Target, an IDEAL domain-containing protein from Bacillaceae (possibly one domain of it): MNISGVIRGYMSKNMGVEEFIVHVATLMEKQLKEWDENYEVYVMKLTDYEFIVKNNDTYYGVDISADEIAELQNKNPFALDKKLWIELEHQGLNILRGYGDYLDKVF

Starting binder, a nanobody numbered sequentially along its chain: QVQLQESGGGLVQPGGSLRLSCAASGFTFSIGLMRWYRQAPGEEREFVAFIDNDTGGINYADSVKGRFTISRDNGKNTLYLQMNSLKPEDTAVYFCVALRKFSLDSWGQGTQVTVSS

Folding the sequences together gives this model.
């Protein structure tokens, strides 16, 4: 998946926290579906946000507070993506090669 | 947008039973995951039970395992929570939630369960 760093920079500056994690989730789902079409991403709001990746019977979940999302959002345009990818990998999600430059910009 | 309505709460004695219902309306066939949560006064919401409508997978919090049963009604958009052997520590407002791909602020009012002698 290819991504514009300029457009992402604009979005990270102008979106609220909730809007931004939803945007990141949409893009991460697109990247996951390049590897396996059965990947689905969900974002749920409790006290914190729960970022859920499902592949059939396999589930991965990352809890992240609004304050941490805001911190990562202000740090750089791809910091939230990187945090979420690293946490998913720690839970056993296999990060493969993507088509395009998205993962190169995240990592 | 999915709309959810919880019902079936009430006052029961310890050891009693209640059956909670969650009626879902709107576009629900694309929702794979449904959960029950509860919240006691001054506490954060805690997970109670989960059903994956796509795979049939079911899971419970350790505190309710063996006492609570999550199920759904075939042909109705209704989720149930059968609560048996109720304890005072089960006293809370119970919420159902349907995880849409981006289910934000989709909580209902909940239904109060009070377990007291």
């Amino acid at each position: 998946m290819n991504i514009s760093g300029v457009i992402r920079g604009y979005m990270s500056k102008n979106m609220g926290v909730e809007e931004f994690i939803v945007h990141v989730a949409t893009l991460m789902e697109k990247q996951l579906k390049e590897w396996d079409e059965n990947y689905e991403v969900y974002v749920m709001k409790l006290t914190d946000y729960e970022f859920i990746v499902k592949n059939n019977d396999t589930y991965y979940g990352v809890d992240i507070s609004a304050d941490e999302i805001a911190e990562l959002q202000n740090k750089n345009p791809f910091a939230l993506d990187k945090k979420l990818w690293i946490e998913l990998e720690h839970q056993g999600l296999n990060i493969l090669r993507g088509y395009g430059d998205y993962l190169d910009k995240v990592f | 947008q999915v709309q959810l309505q919880e019902s079936g709460g009430g006052l029961v004695q310890p050891g009693g039973s209640l059956r909670l219902s969650c009626a879902a309306s709107g576009f629900t066939f694309s929702i794979g995951l449904m959960r029950w949560y509860r919240q006691a006064p001054g506490e954060e919401r805690e997970f109670v039970a989960f059903i994956d409508n796509d795979t049939g997978g079911i899971n419970y919090a350790d505190s309710v395992k063996g006492r609570f049963t999550i199920s759904r009604d075939n042909g109705k958009n209704t989720l149930y929570l059968q609560m048996n052997s109720l304890k005072p520590e089960d006293t809370a407002v119970y919420f159902c939630v349907a995880l849409r791909k981006f289910s934000l602020d989709s909580w209902g009012q909940g239904t109060q369960v009070t377990v007291s002698s």

The site spans a helical face of the target, from Glu18 to Lys33, and neighbouring strands bearing Tyr42, Met44, Glu50, Lys54 and Tyr59. The nanobody's CDR3 loop reaches both helix and strands, CDR1 and CDR2 lie over the strands, and framework residues cover the target's Met44 and Leu46.

All structures and binding effects here come from computer prediction, not experiment. Each design edits the baseline, the best binder so far, and is compared with it.

## Design 1

What follows from L33E in CDR1 together with L104R in CDR3?

Prediction: The modelled interaction gets weaker. In the baseline, binder Leu33 rests on the target's Tyr42 and Tyr59, and Leu104 on its Glu18, Val43 and Tyr49. The edited binder has no reliable docked position. Charges may suit these largely nonpolar patches poorly, but either edit could be responsible.

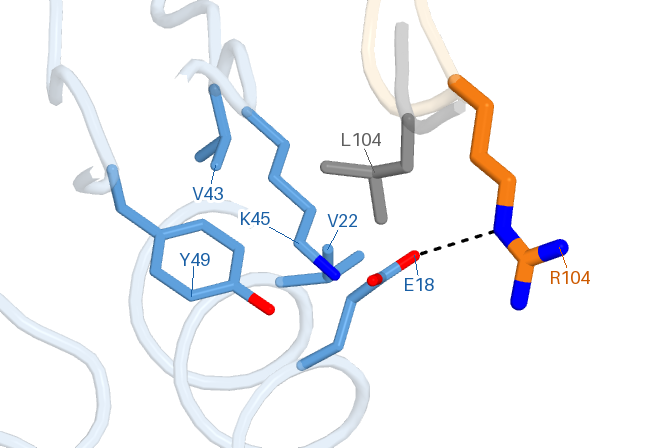
L104R near target Glu18, Val43 and Tyr49, with the old side chain gray, the new one orange and target residues blue. Dashes in these pictures mark polar contacts in a single prediction; only those that persist from model to model count as bonds in the text.

## Design 2

Does K101R, exchanging one positive residue for another in CDR3, matter?

Prediction: It brings a large predicted gain. Like the lysine, binder Arg101 forms a salt bridge with target Glu29 and lies against Tyr42, close to the positive Lys33. It also reaches Glu40. Its broad, flat guanidinium group probably fills this partly acidic spot better. Elsewhere, binder Arg35 and Asp105 pick up target Met44, while Phe102 loses Val22. K101R joins the baseline.

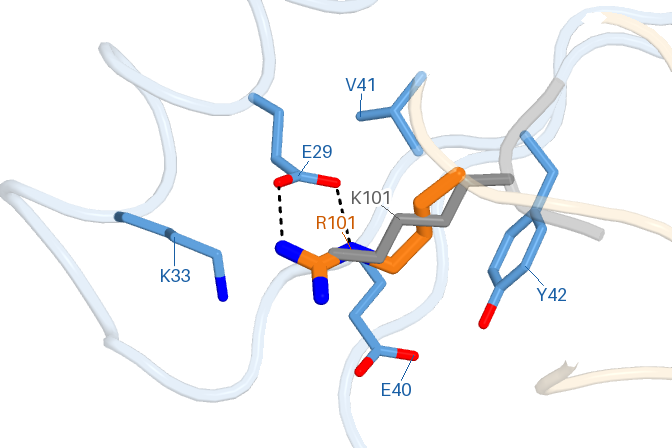
K101R among target Glu29, Lys33, Glu40 and Tyr42.

## Design 3

How does D105P, late in CDR3, affect the binder?

Prediction: The design is predicted to bind more tightly. Binder Asp105 touches target Met44 and hydrogen-bonds to the backbone of Lys45. Proline gives up that bond but keeps Met44, which binder Arg35 no longer touches. With no contact added, the benefit may come from a stiffer loop or from removing a charge beside methionine. D105P is carried forward.

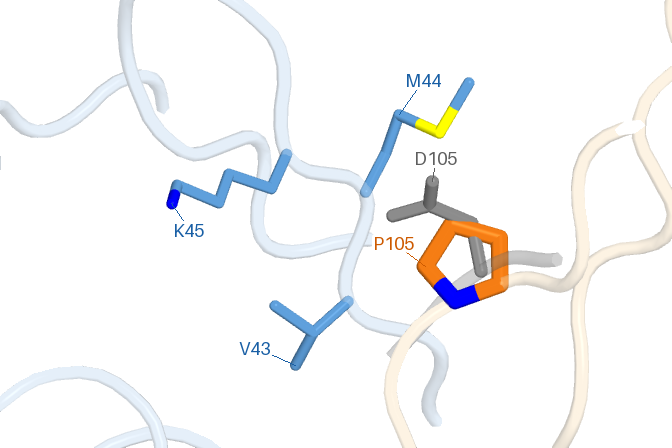
D105P beside target Val43, Met44 and Lys45.

## Design 4

What if valine goes into both CDR1 and CDR3, as L33V and R101V?

Prediction: The result is a large predicted loss. Binder Leu33 and Arg101 both contact target Tyr42 in the baseline, and the arginine pairs with Glu29. No dependable complex emerges with the valines. Both are shorter, and neither can form a salt bridge, though this design cannot separate their effects.

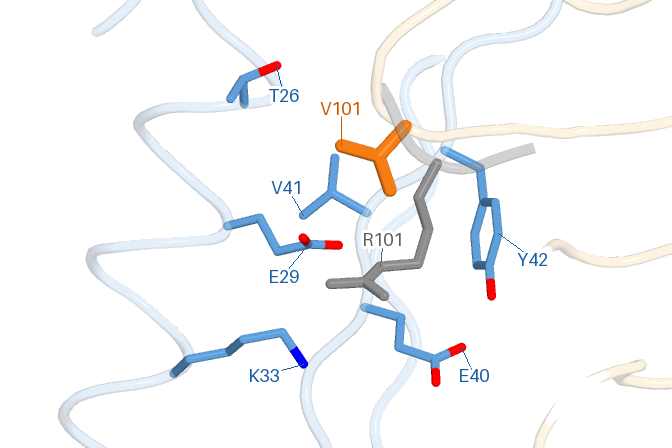
R101V with target Glu29, Lys33, Glu40 and Tyr42.

## Design 5

What does R35K do in CDR1?

Prediction: Modelled binding is essentially unchanged. Binder Lys35 makes the same salt bridge to target Glu50 as the arginine, and Asp52 settles against target Lys54. Position 35 seems to accept either positive group. The baseline keeps Arg35.

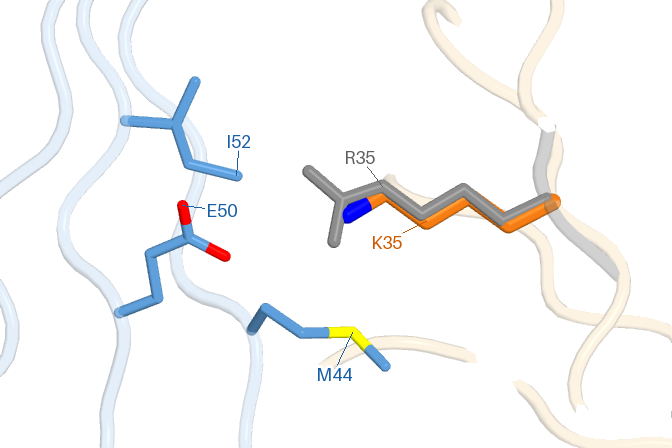
R35K near target Met44, Glu50 and Ile52.

## Design 6

How does CDR3 respond to F102W with L104V?

Prediction: The binder is predicted to bind more weakly. Its Phe102 lies on the target helix at Thr26 and Glu29, whereas the bulkier tryptophan keeps only Thr26. Leu104 touches target Glu18, Val22, Val43 and Lys45, but valine reaches only Glu18 and Val43. Both edits thin the packing, so either may contribute.

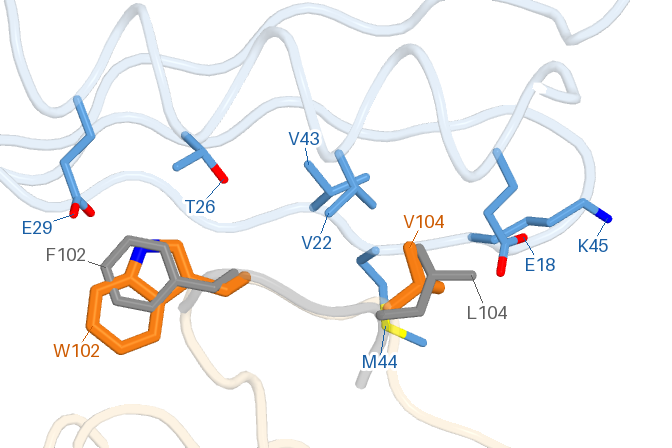
F102W and L104V with target Glu18, Val22, Thr26, Glu29, Val43 and Lys45.

## Design 7

What comes of two conservative edits, D52E in CDR2 and R100K in CDR3?

Prediction: They produce a predicted loss. Binder Asp52 forms a salt bridge with target Lys54 and a hydrogen bond with Tyr59. The longer glutamate keeps the hydrogen bond but loses the bridge and approaches the target's negative Asp57. Position 100 only grazes Tyr42 with either residue, so D52E is the likelier cause, although it is not tested alone.

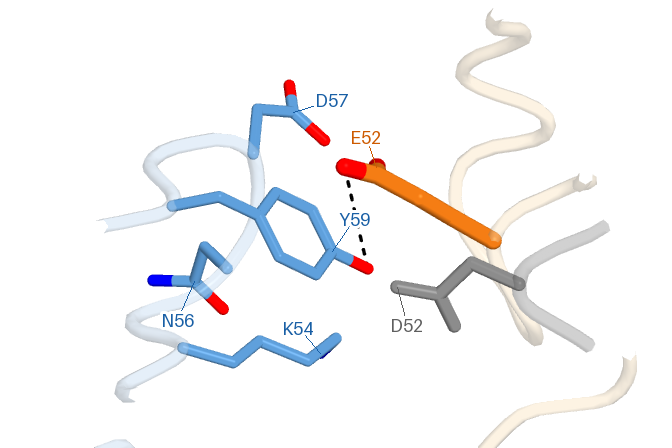
D52E among target Lys54, Asn56, Asp57 and Tyr59.

## Design 8

Where do D54P in CDR2 and L99G in CDR3 leave the binder?

Prediction: The modelled interaction becomes much weaker. Binder Asp54 pairs with target Lys54, while proline finds no lasting partner. Leu99 covers target Tyr42 and Met44, which glycine hardly reaches. Binder Tyr37, Arg45 and Phe50 also lose contacts. Lost packing, lost charge pairing and altered loop flexibility could all play a part.

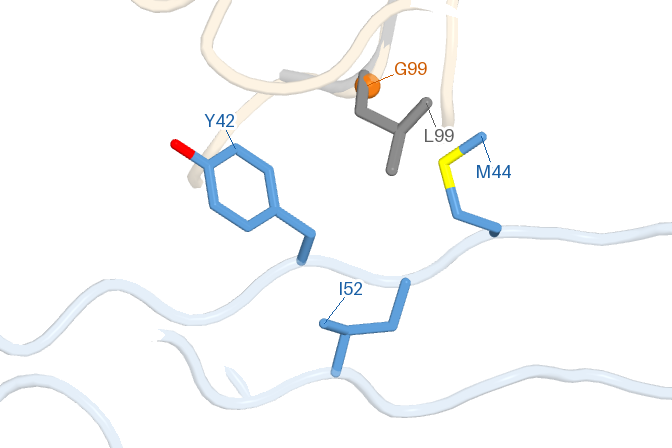
L99G over target Tyr42, Met44 and Ile52.

## Design 9

What is the effect of F102L alone in CDR3?

Prediction: Weaker binding is predicted. Binder Leu102 keeps the phenylalanine's contacts with target Thr26 and Glu29, adds Ala25 and Val41, and makes a backbone hydrogen bond to Val41. These extra contacts do not explain the loss. The phenyl ring may simply match the helix surface better.

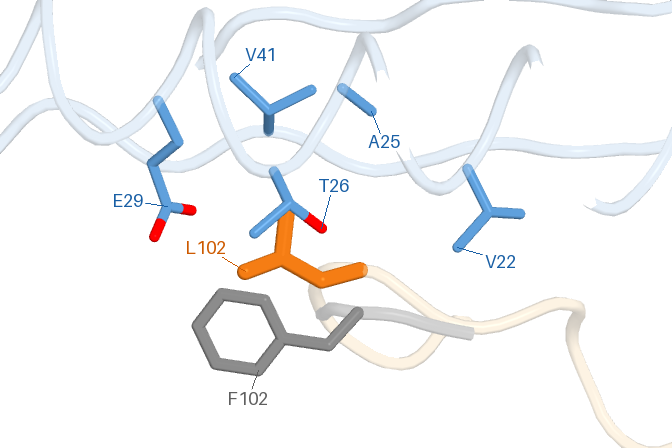
F102L beside target Ala25, Thr26, Glu29 and Val41.

## Design 10

How do V97I and P105V, at opposite ends of CDR3, fare?

Prediction: There is a large predicted loss. Both binder positions touch target Met44 before and after. The changes appear in the framework, where Trp107 loses Met44 and Arg45 loses target Leu46. Extra bulk at 97 or the loss of proline's rigidity may shift this region.

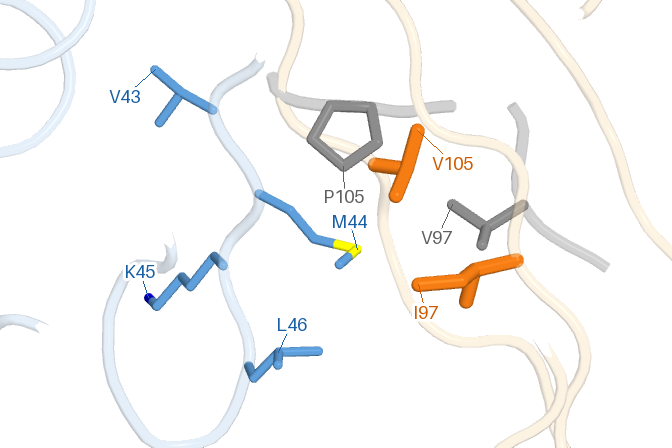
V97I and P105V around target Met44, Lys45 and Leu46.

## Design 11

What happens when D54S removes a charge from CDR2?

Prediction: The modelled interaction stays about level. Binder Asp54 forms a salt bridge with target Lys54 but sits near the negative Glu40. Serine hydrogen-bonds to Lys54 instead, so reduced attraction and reduced repulsion may cancel. Asp54 stays in the baseline.

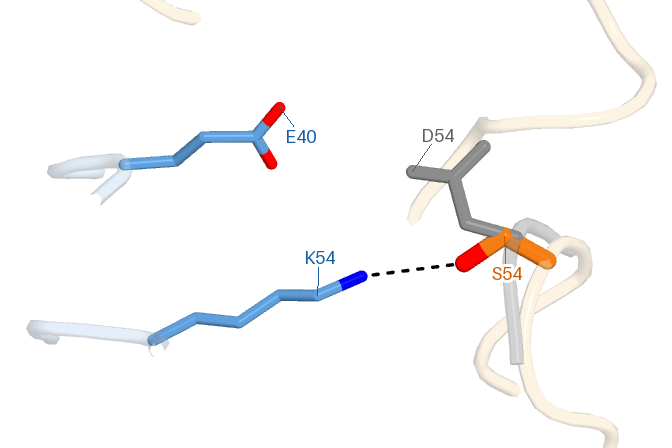
D54S with target Glu40 and Lys54.

## Design 12

What results from R35N in CDR1 combined with R101Y in CDR3?

Prediction: The design is predicted to bind far more weakly. The binder's two arginines pair with target Glu50 and Glu29, respectively. Neutral asparagine and tyrosine cannot form those salt bridges, and the binder's placement becomes uncertain. Each edit's share is unknown.

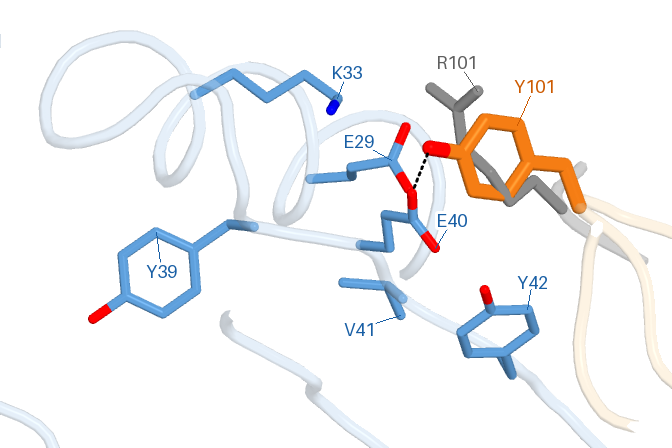
R101Y near target Glu29, Lys33, Glu40 and Tyr42.

## Design 13

How does the single CDR3 edit R101L compare with the baseline?

Prediction: It causes a large predicted loss. Binder Leu101 still touches target Tyr42 and removes the positive charge near Lys33, but it loses the Glu29 salt bridge and the Glu40 contact. Nonpolar packing apparently cannot replace arginine's charge and reach.

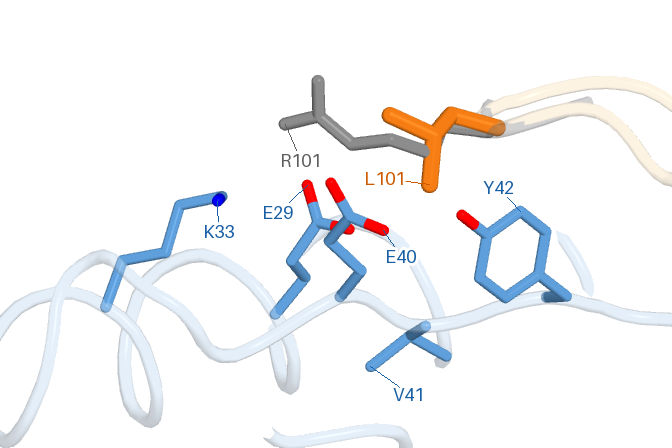
R101L among target Glu29, Lys33, Glu40 and Tyr42.

## Design 14

What do T55S in CDR2 and R100K in CDR3 do together?

Prediction: The modelled interaction gets stronger. Binder Thr55 touches target Asn56, whereas serine has no stable contact, and position 100 still just brushes Tyr42. Binder Asp52 and Asp54 both lose their salt bridges to target Lys54, and Asp54 nears Asp57. The contacts do not account for the gain, and neither edit can be credited alone. Both enter the baseline.

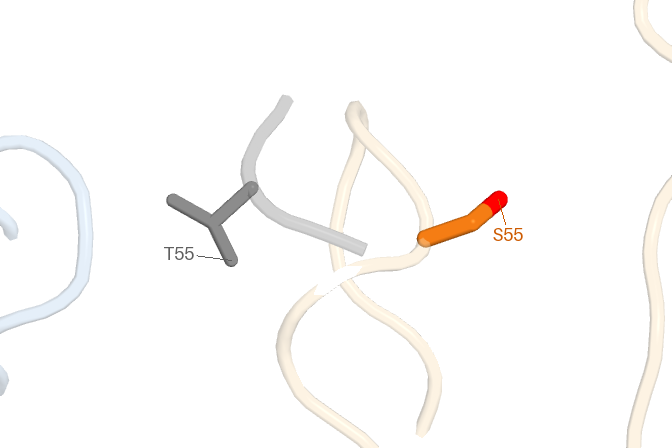
T55S, with the old binder overlaid on the new pose and no target residue near enough to draw.

## Design 15

What is the outcome of R35I in CDR1 with P105V in CDR3?

Prediction: Predicted binding weakens sharply. The edits remove binder Arg35, the partner of target Glu50, and Pro105, which rests on Met44. No trustworthy binding geometry results. An unpaired glutamate is a plausible cause, but P105V also appears in design 10's large loss.

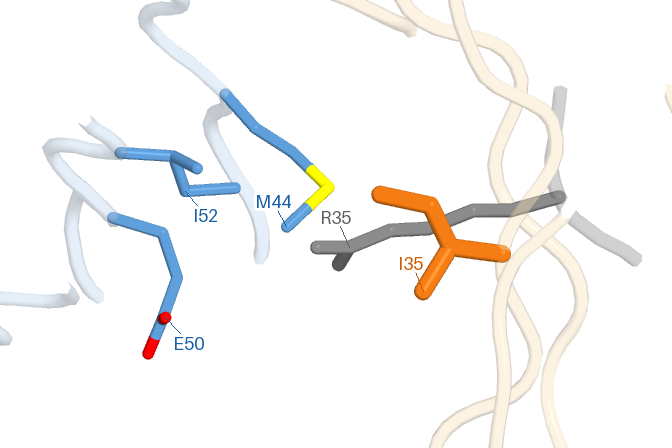
R35I near target Met44, Glu50 and Ile52.

## Design 16

How does the binder take L33G in CDR1 and F102R in CDR3?

Prediction: The pair gives a large predicted loss. Binder Leu33 lies against target Tyr42 and Lys54, while glycine holds no steady contact. Arg102 only skims the helix where phenylalanine packs, and forms no salt bridge with Glu29. New hydrogen bonds from the binder's Gly32 backbone to target Tyr42 and Lys54 apparently fail to offset the lost packing.

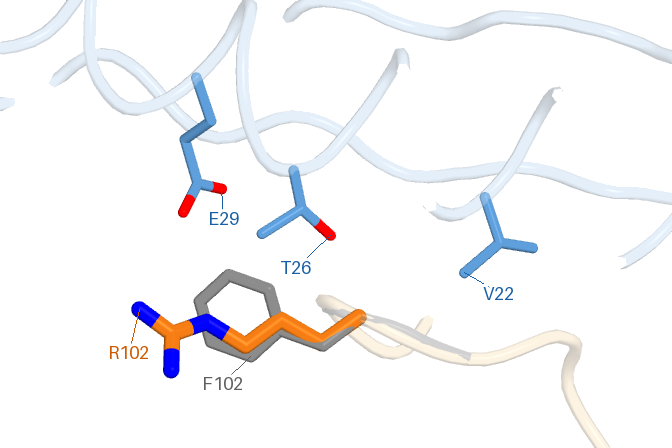
F102R by target Val22, Thr26 and Glu29.

## Design 17

What does R101V do in CDR3 by itself?

Prediction: The modelled interaction is much weaker. Binder Arg101 contacts target Glu29, Glu40 and Tyr42, but with valine there is no convincing docked arrangement. This edit alone could therefore explain design 4, and, like R101L, it points to a need for a long, positive side chain.

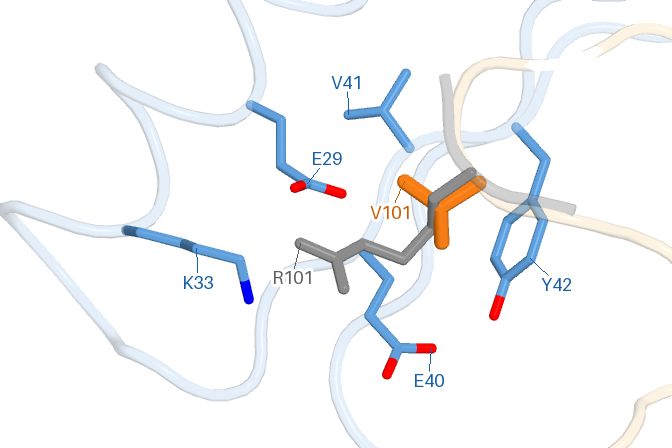
R101V beside target Glu29, Lys33, Glu40 and Tyr42.

## Design 18

What follows from the adjacent CDR3 edits L99I and K100L?

Prediction: They yield a predicted gain. Binder Ile99 covers target Tyr42 and Met44 as leucine does, and Leu100, like lysine, scarcely meets Tyr42. In CDR2, Asn53 gains a hydrogen bond to target Tyr42, and Asp54 regains its salt bridge with Lys54. The edits may act indirectly by reseating the loops, with their separate roles unresolved. Both are kept.

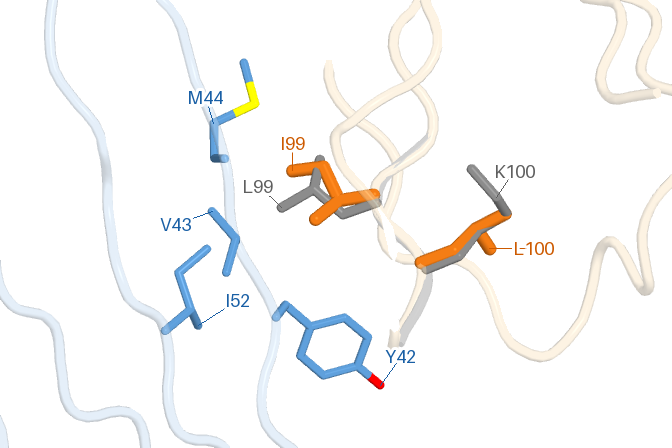
L99I and K100L near target Tyr42, Met44 and Ile52.

## The resulting binder

Design 18 is the best overall, carrying T55S, L99I, R100L, K101R and D105P relative to the start. It is predicted to bind far more tightly than the starting nanobody, and its interface is modelled with confidence.

Final sequence: QVQLQESGGGLVQPGGSLRLSCAASGFTFSIGLMRWYRQAPGEEREFVAFIDNDSGGINYADSVKGRFTISRDNGKNTLYLQMNSLKPEDTAVYFCVAILRFSLPSWGQGTQVTVSS

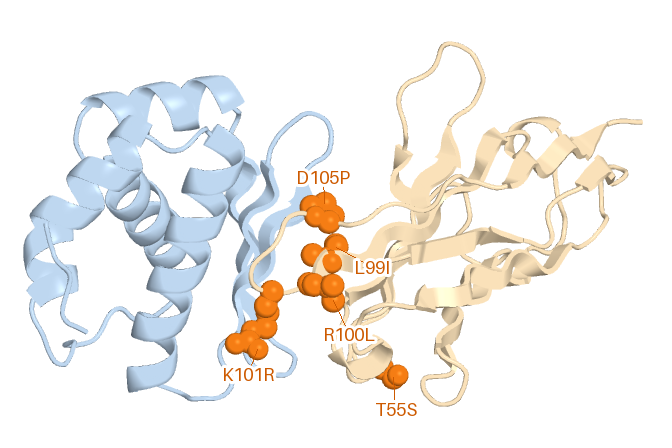
The whole final complex, with the target pale blue, the binder pale orange and side chains that differ from the start as orange spheres.

## What this target wants

The predictions favor positive binder residues opposite two target glutamates. The clearest case is arginine at 101, pairing with Glu29 and reaching Glu40 and Tyr42. At 35, either arginine or lysine serves Glu50.

They also favor nonpolar cover over the target's Tyr42, Met44 and Leu46, supplied by binder Leu33, Tyr37, Val97, Ile99, Pro105 and Trp107. Against the helix, Phe102 and Leu104 fare best among the residues tried. In CDR2, short polar side chains suit the target's Lys54 and Tyr59, with aspartate retained at 52 and aspartate or serine accepted at 54.

The predictions argue most directly against uncharged residues at 101 and leucine at 102. Evidence from paired edits also warns against neutralizing position 35, putting valine at 105, lengthening Asp52, or shrinking or charging the nonpolar contact residues.